The target is flavoredoxin, a flavin-binding protein from Clostridia. The site considered here is made mostly of loops, with some helical residues, and mixes acidic, basic and aromatic side chains. The binder is a 118-residue nanobody.

Target sequence: MREMKFSDMSKEMLEQLQRGAFITVKDKDGNTNTMTIAWGSIGYMWNKPIFTAMVRYSRYTYDIIERSNEFTVSFPINNDLKNELSICGRKSGRDIDKFKDCNLNPLESKNVDAPIIKECDLYMECKVVYKQEMNEDGFLDNNVKDKCYPDGDYHVLYYGEILSVYMND

Starting nanobody: QVQLQESGGGLVQPGGSLRLSCAASGSTSGIKIMGWYRQVPGKERELVATIFENGKTYFADSARGRFTISRGNAKNTVYLQMNNLKPEDTAVYYCWSRGEYPDDEPTWGQGTQVTVSS

Co-folded model of the target and the binder:
């Protein structure tokens, strides 16, 4: 696998993110989940490369990331995983084994306990350095709030230091 | 199959209080969000409050500061404590529940009438 700077493929990562990527988490008890994400950011804060992940309170991933403070993001840049992204964005890992049901194979990551997904080709490993619960008063555009959070199921923002970015050749 | 049963509605004077209850039965292990909507005849249902499995709560602006939401010890019952009630709080109050994802089909209770008038 080829190591790279967090900025080397940032365009491709952000374009793929809009079509979906997999966030994967694992706690110390071995509870593991993957979930489709389509929102986030790549930036530079606190003299660190940062991926900002967004996870709603209702998600199984929330329960795990709150304990682990680590995650990976697996991007299917060159592989068509549209069906798998749809399932992992609509089904709970409490209810199904997403890895088995989607034929997704977890692989050991380099720097964190959370695995990567073999069937993807671009990987990011992150350790959370800061988290922020959304405050509804922060929405200056109420259309965004009303459309995205009609049930009050807000995201937590997890600012993850990007420890490694690498790609399959 | 989840079934929701509301209770605690009734007639109350302005400034009064009511406590609504919602008991969930059936296959309740999939419930991640419970809460309350209300509906005035001729209007769409509006969210009042939600409570998540992790204990986090959310309130619509009309309810914030006056209402509280909580779970019972067995976590199959949700309570809405309504204080300082106003005539504009008159509505049918529906308990609802949902799974983890917004595309999951919600379950609704039958509704309980709350009437605030002198």
């Amino acid at each position: 696998m080829r190591e790279m700077k967090f900025s080397d493929m940032s365009k491709e990562m952000l374009e793929q993110l809009q079509r979906g990527a997999f966030i994967t988490v694992k706690d110390k008890d071995g509870n593991t989940n993957t979930m489709t994400i389509a929102w986030g950011s790549i930036g530079y804060m606190w003299n660190k490369p940062i991926f900002t992940a967004m996870v709603r309170y209702s998600r199984y991933t929330y329960d795990i990331i709150e304990r682990s403070n680590e995650f990976t993001v697996s991007f299917p840049i060159n592989n068509d995983l549209k069906n798998e992204l749809s399932i992992c964005g609509r089904k709970s890992g409490r209810d199904i084994d997403k890895f088995k049901d989607c034929n997704l194979n977890p692989l050991e990551s380099k720097n964190v306990d959370a695995p990567i997904i073999k069937e993807c080709d671009l990987y990011m490993e992150c350790k959370v350095v800061y988290k922020q619960e959304m405050n509804e008063d922060g929405f200056l555009d109420n259309n965004v709030k009303d459309k995205c959070y009609p049930d009050g199921d807000y995201h937590v923002l997890y600012y993850g230091e990007i420890l490694s970015v690498y790609m399959n050749d | 199959q989840v079934q929701l049963q509301e209770s605690g509605g009734g007639l109350v004077q302005p400034g009064g209080s009511l406590r609504l209850s919602c008991a969930a039965s059936g296959s309740t292990s999939g419930i991640k969000i419970m809460g309350w909507y209300r509906q005035v005849p001729g209007k769409e249902r509006e969210l009042v409050a939600t409570i998540f499995e992790n204990g986090k709560t959310y309130f619509a602006d009309s309810a914030r500061g006056r209402f509280t939401i909580s779970r019972g010890n067995a976590k199959n019952t949700v309570y809405l404590q309504m204080n300082n009630l106003k005539p504009e709080d008159t509505a049918v109050y529906y308990c609802w529940s949902r799974g983890e994802y917004p595309d999951d089909e919600p379950t609704w209770g039958q509704g309980t009438q709350v009437t605030v008038s002198s």

Nothing here is measured: both the structures and the effects of mutations come from a prediction model. Each variant is compared with the template, the best design so far, from which it is made. Residues are numbered sequentially along each chain, without an antibody numbering scheme.

## Variant 1: I33F

The I33F mutant is classified by the model as affinity-reducing. In CDR1, Ile33 rests against target Ser58. Phe33 cannot be placed reliably, so the contacts offer no explanation. The starting design remains the template.

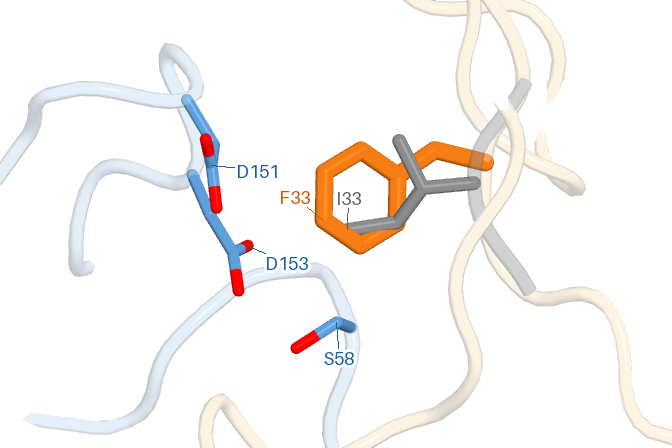
I33F, with the old side chain in gray, the new one in orange, and target Ser58, Asp151 and Asp153 in blue. These views use one predicted model apiece and draw its polar contacts as dashes; only those that persist from model to model count as bonds in the text.

## Variant 2: P106R

The P106R variant is predicted to leave the nanobody better able to bind. Pro106 in CDR3 has no lasting contact with the target, whereas arginine forms a salt bridge with target Asp151. The new charge pair, the removal of a rigid proline, or both may contribute. This variant becomes the template.

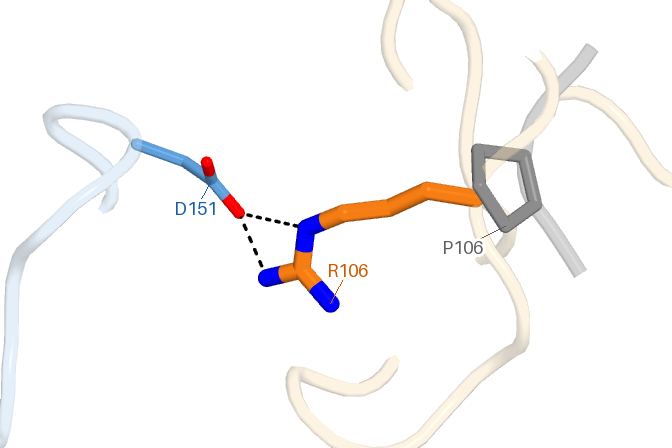
P106R beside target Asp151.

## Variant 3: K32S

K32S yields a binder expected to grip the target about as firmly as the template does. Lys32 in CDR1 pairs with target Asp95, while serine only grazes target Ser58 and Arg94. That salt bridge appears dispensable, but without a gain the template keeps lysine.

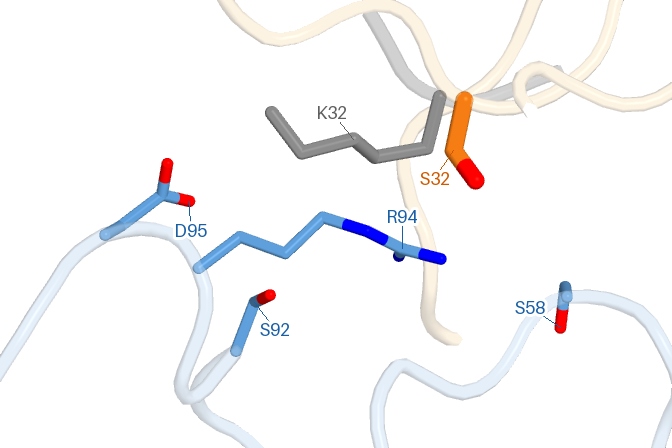
K32S with target Ser58, Ser92, Arg94 and Asp95.

## Variant 4: R106N

The R106N variant's predicted affinity is roughly maintained. Asparagine gives up the bridge to target Asp151, and binder Lys32, Glu53 and Asn54 also lose polar contacts. The salt bridge alone is therefore unlikely to explain arginine's advantage over proline. Arg106 stays.

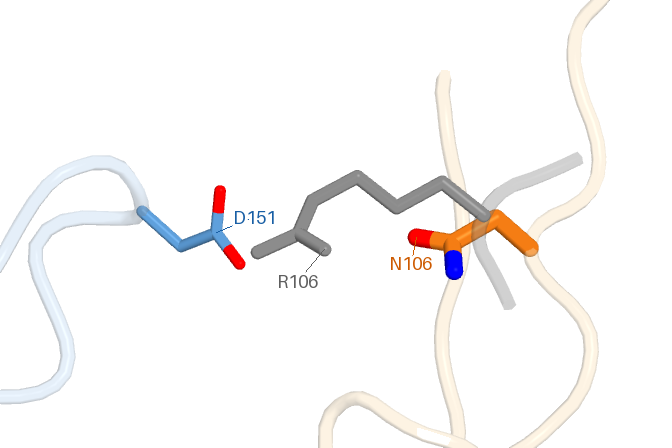
R106N beside target Asp151.

## Variant 5: N54M

The model classes N54M as about affinity-neutral. Asn54 in CDR2 hydrogen-bonds to target Asp63 and the backbone of target Tyr57, while methionine simply lies against Asp63. The hydrogen bonds may add little, or packing may compensate for them. The template is unchanged.

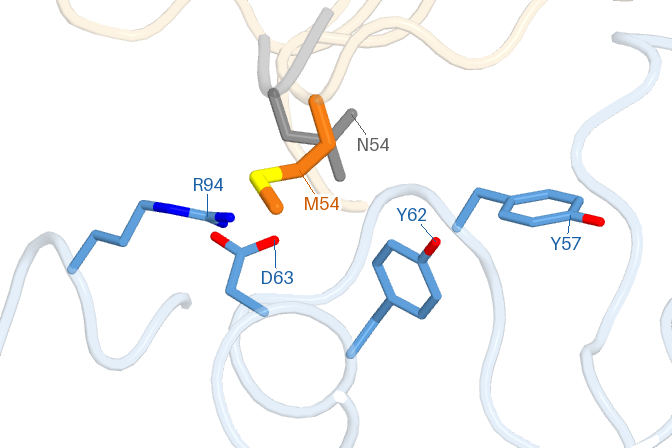
N54M among target Tyr57, Tyr62, Asp63 and Arg94.

## Variant 6: R106G

R106G is expected to leave the nanobody less able to bind. Target Asp151 loses both its bridge to Arg106 and a hydrogen bond from binder Tyr37, and binder Lys32 and Tyr101 each lose a contact too. Since asparagine does without the bridge, the likelier cost is that flexible glycine loosens CDR3. Arg106 is retained.

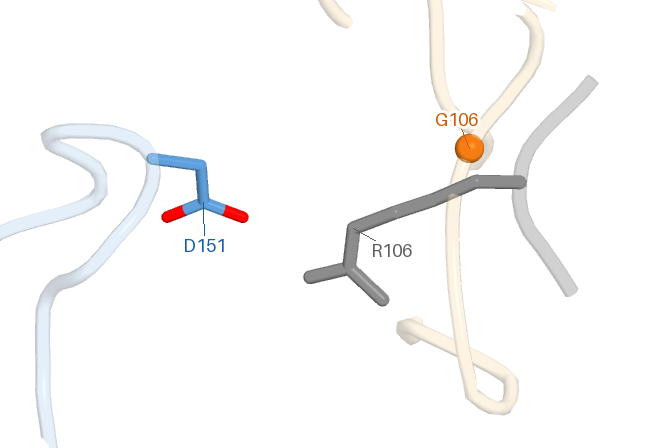
R106G beside target Asp151.

## Variant 7: T50K

T50K yields a binder predicted to grip less firmly than the template. At this CDR2 position, both residues hydrogen-bond to the backbone of target Asp151. The differences lie nearby: binder Ile33 leaves target Ser58, and binder Tyr37 loses its bond to the backbone of target Pro150. The long lysine may disturb the fit even though its charge suits an acidic loop. Thr50 stays.

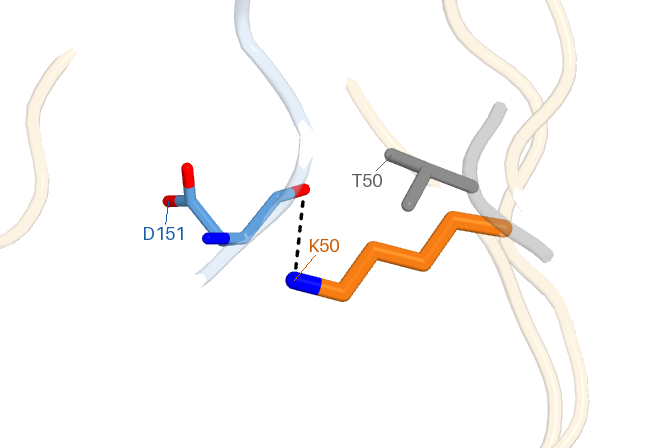
T50K beside target Asp151.

## Variant 8: R98Y

The R98Y variant's computed affinity falls sharply. Arg98 in CDR3 forms salt bridges with target Asp151 and Asp153, despite lying near the positive target Arg59. Tyrosine merely leans on Asp151. A neutral ring cannot balance two carboxylates as a guanidinium group can, which probably explains the size of the loss. Arg98 is kept.

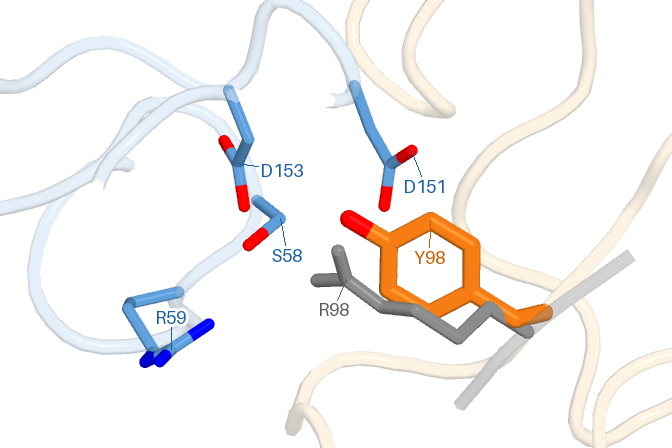
R98Y with target Ser58, Arg59, Asp151 and Asp153.

## Variant 9: Y58E

For Y58E, the predicted classification is roughly affinity-neutral. Tyr58 in CDR2 hydrogen-bonds to target Glu136 and lies against target Gly152 and Tyr154. Glutamate still touches Tyr154 and adds packing and a hydrogen bond with target Tyr57, but approaches the like charge of target Glu133. These gains and losses may cancel, and the template stands.

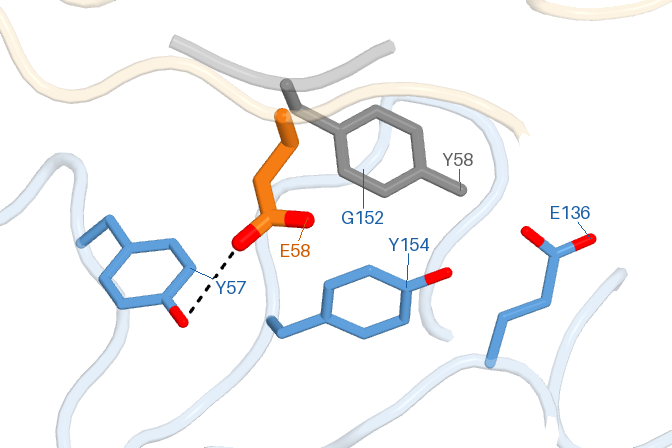
Y58E with target Tyr57, Glu136, Gly152 and Tyr154.

## Variant 10: F52D

In the model, F52D leaves the nanobody less able to bind. Phe52 in CDR2 covers target Tyr57, Ser58 and Asp153. Aspartate forfeits this packing and brings a negative charge near Asp153, while binder Ile33 shifts off target Ser58. Lost surface and repulsion probably both count. Phe52 stays.

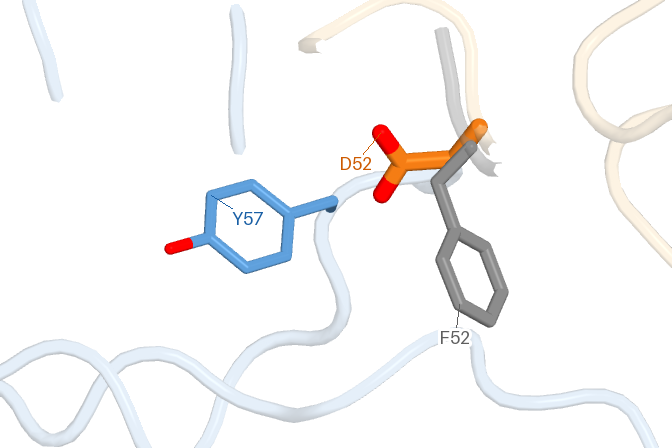
F52D near target Tyr57, with the old binder superimposed on the new pose.

## Variant 11: Y58I

Y58I yields a binder expected to grip more firmly than the template. Isoleucine drops the hydrogen bond to target Glu136, keeps contact with target Gly152 and Tyr154, and also meets target Tyr57. A compact hydrophobic side chain seems to suit the surface formed by these two tyrosines. Ile58 joins Arg106 in the template.

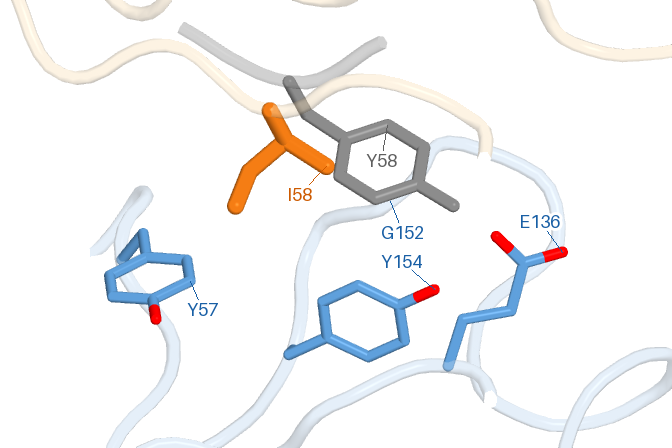
Y58I with target Tyr57, Glu136, Gly152 and Tyr154.

## Variant 12: Y101F

The Y101F variant's predicted affinity increases. Tyr101 in CDR3 lies along target Arg59 and Gly89 through Ser92, hydrogen-bonding to the backbone of Lys91 and Ser92. Phenylalanine keeps all of that packing except at Gly89 but loses the hydrogen bonds, and binder Glu100 loses one to the backbone of target Tyr60. The contacts alone do not explain the gain; perhaps stripping water from the hydroxyl costs more than its bonds repay. Phe101 is carried forward.

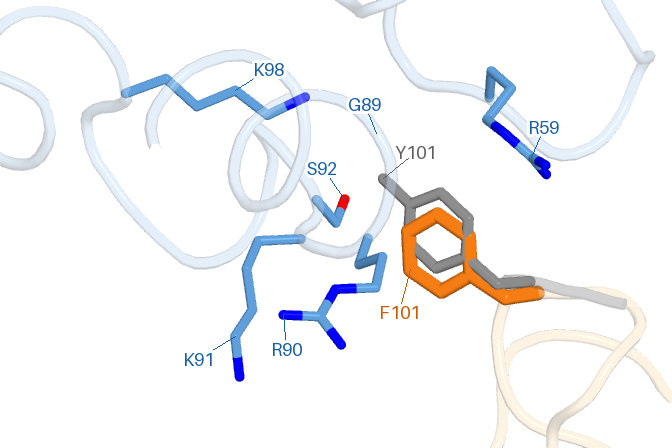
Y101F with target Arg59, Gly89, Arg90, Lys91 and Ser92.

## Variant 13: I58L

The model classifies I58L as affinity-reducing. Leucine touches target Tyr57, Gly152 and Tyr154 just as isoleucine does, so no lost partner accounts for the result. The isomers branch at different carbons, which suggests that shape matters as well as hydrophobicity. Ile58 stays.

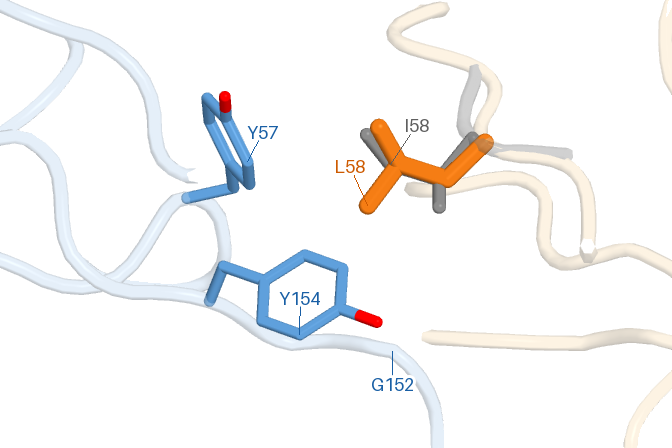
I58L with target Tyr57, Gly152 and Tyr154.

## Variant 14: S29F

S29F is predicted to leave the nanobody about equally able to bind. Neither residue at this CDR1 position engages the target consistently, so the added ring presumably has nothing to bury itself against. The template keeps Ser29.

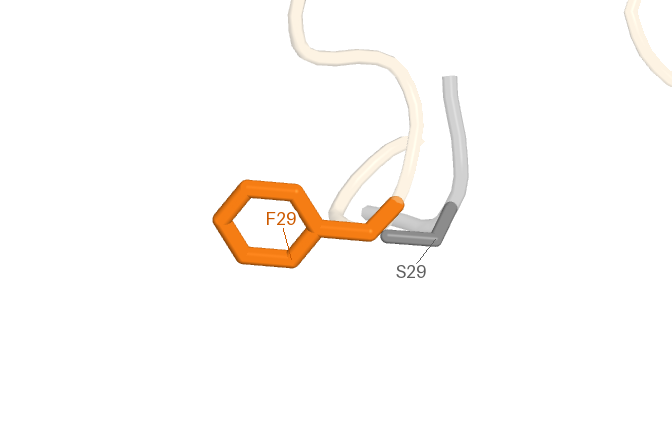
S29F, with no target residue near enough to draw.

## Variant 15: I58N

I58N yields a binder whose modelled grip is weaker than the template's. Asparagine hydrogen-bonds to the backbone of target Gly152 and still touches target Tyr154, but loses target Tyr57. The new bond apparently does not make up for isoleucine's nonpolar fit, and Ile58 is retained.

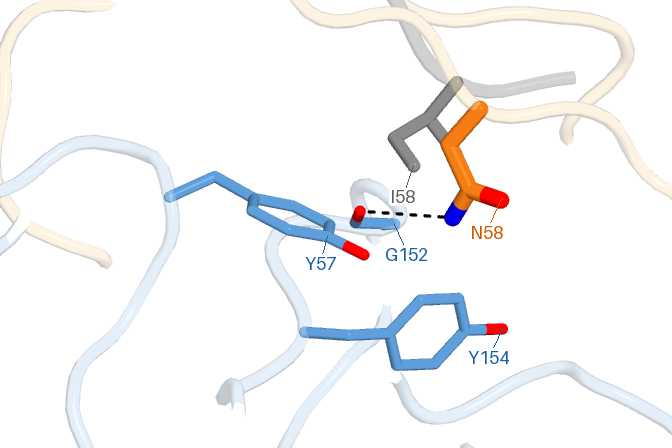
I58N with target Tyr57, Gly152 and Tyr154.

## Variant 16: E53Y

The E53Y variant's computed affinity is essentially maintained. Glu53 in CDR2 forms a salt bridge with target Arg94, and tyrosine rests against the same residue. Aromatic rings often sit well against arginine, so one interaction may stand in for the other. Glu53 stays.

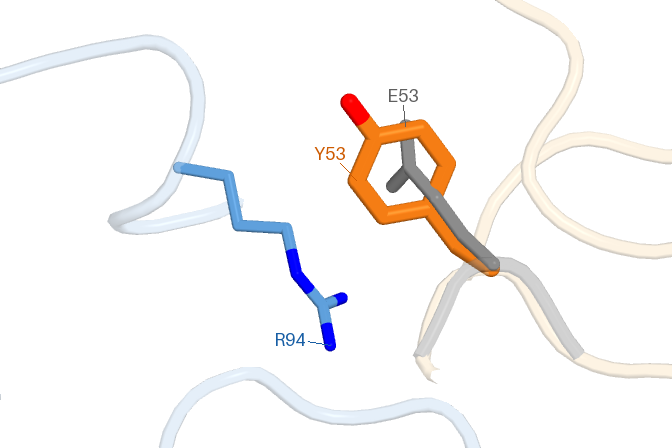
E53Y beside target Arg94.

## Variant 17: K32N

K32N is predicted to be about affinity-neutral. Asparagine trades the bridge to target Asp95 for a hydrogen bond to the backbone of target Ser58. Binder Glu53 also loses its bridge to target Arg94, while binder Ile33 gains contact with target Asp153. Again, these charge pairs seem replaceable. The template is unchanged.

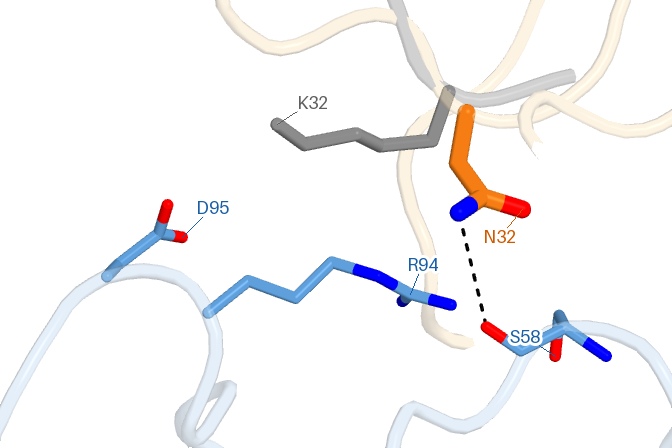
K32N with target Ser58, Arg94 and Asp95.

## The resulting design

The best design is P106R+Y58I+Y101F. It is predicted to bind far better than the starting nanobody, and its interface is modelled with confidence.

Final sequence: QVQLQESGGGLVQPGGSLRLSCAASGSTSGIKIMGWYRQVPGKERELVATIFENGKTIFADSARGRFTISRGNAKNTVYLQMNNLKPEDTAVYYCWSRGEFPDDERTWGQGTQVTVSS

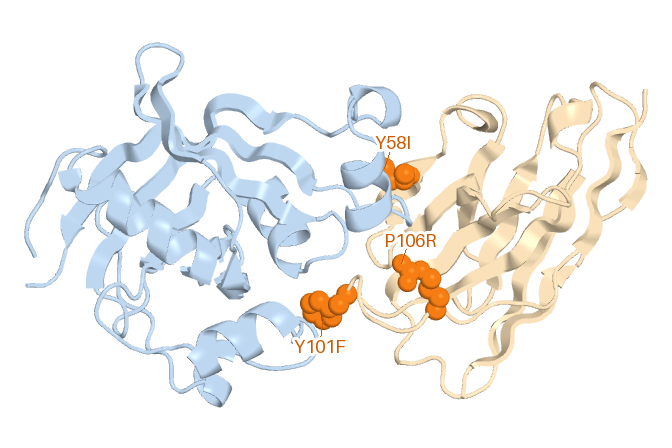
The final complex, with the target in pale blue, the binder in pale orange and the mutated side chains as orange spheres.

## What this target wants from a binder

The predictions favor positive charge facing target Asp151 and Asp153, above all from binder Arg98, which reaches both. Arg106 adds a bridge to Asp151, although asparagine serves about as well there, and proline and glycine do worse. Binder Tyr37, Leu47, Thr50 and Trp96 surround the same aspartate, and at position 50 the small threonine is preferred to lysine.

Around this charged center, the predictions favor well-fitted nonpolar side chains: Phe52 against target Tyr57, Ser58 and Asp153; Ile58 against target Tyr57, Gly152 and Tyr154; and Phe101 along target Arg59 and Arg90 through Ser92. Binder Glu100 also engages target Ser58, Ser92 and Arg94, but no variant tests it. Binder positions 29, 32, 53 and 54 tolerate the mutations tried without benefiting from them.

The changes to avoid in the binder, according to the model, are tyrosine in place of Arg98, aspartate at 52, bulkier residues such as phenylalanine at 33 or lysine at 50, and leucine or asparagine in place of Ile58. An extra hydrogen bond or salt bridge does not by itself promise tighter predicted binding at this site.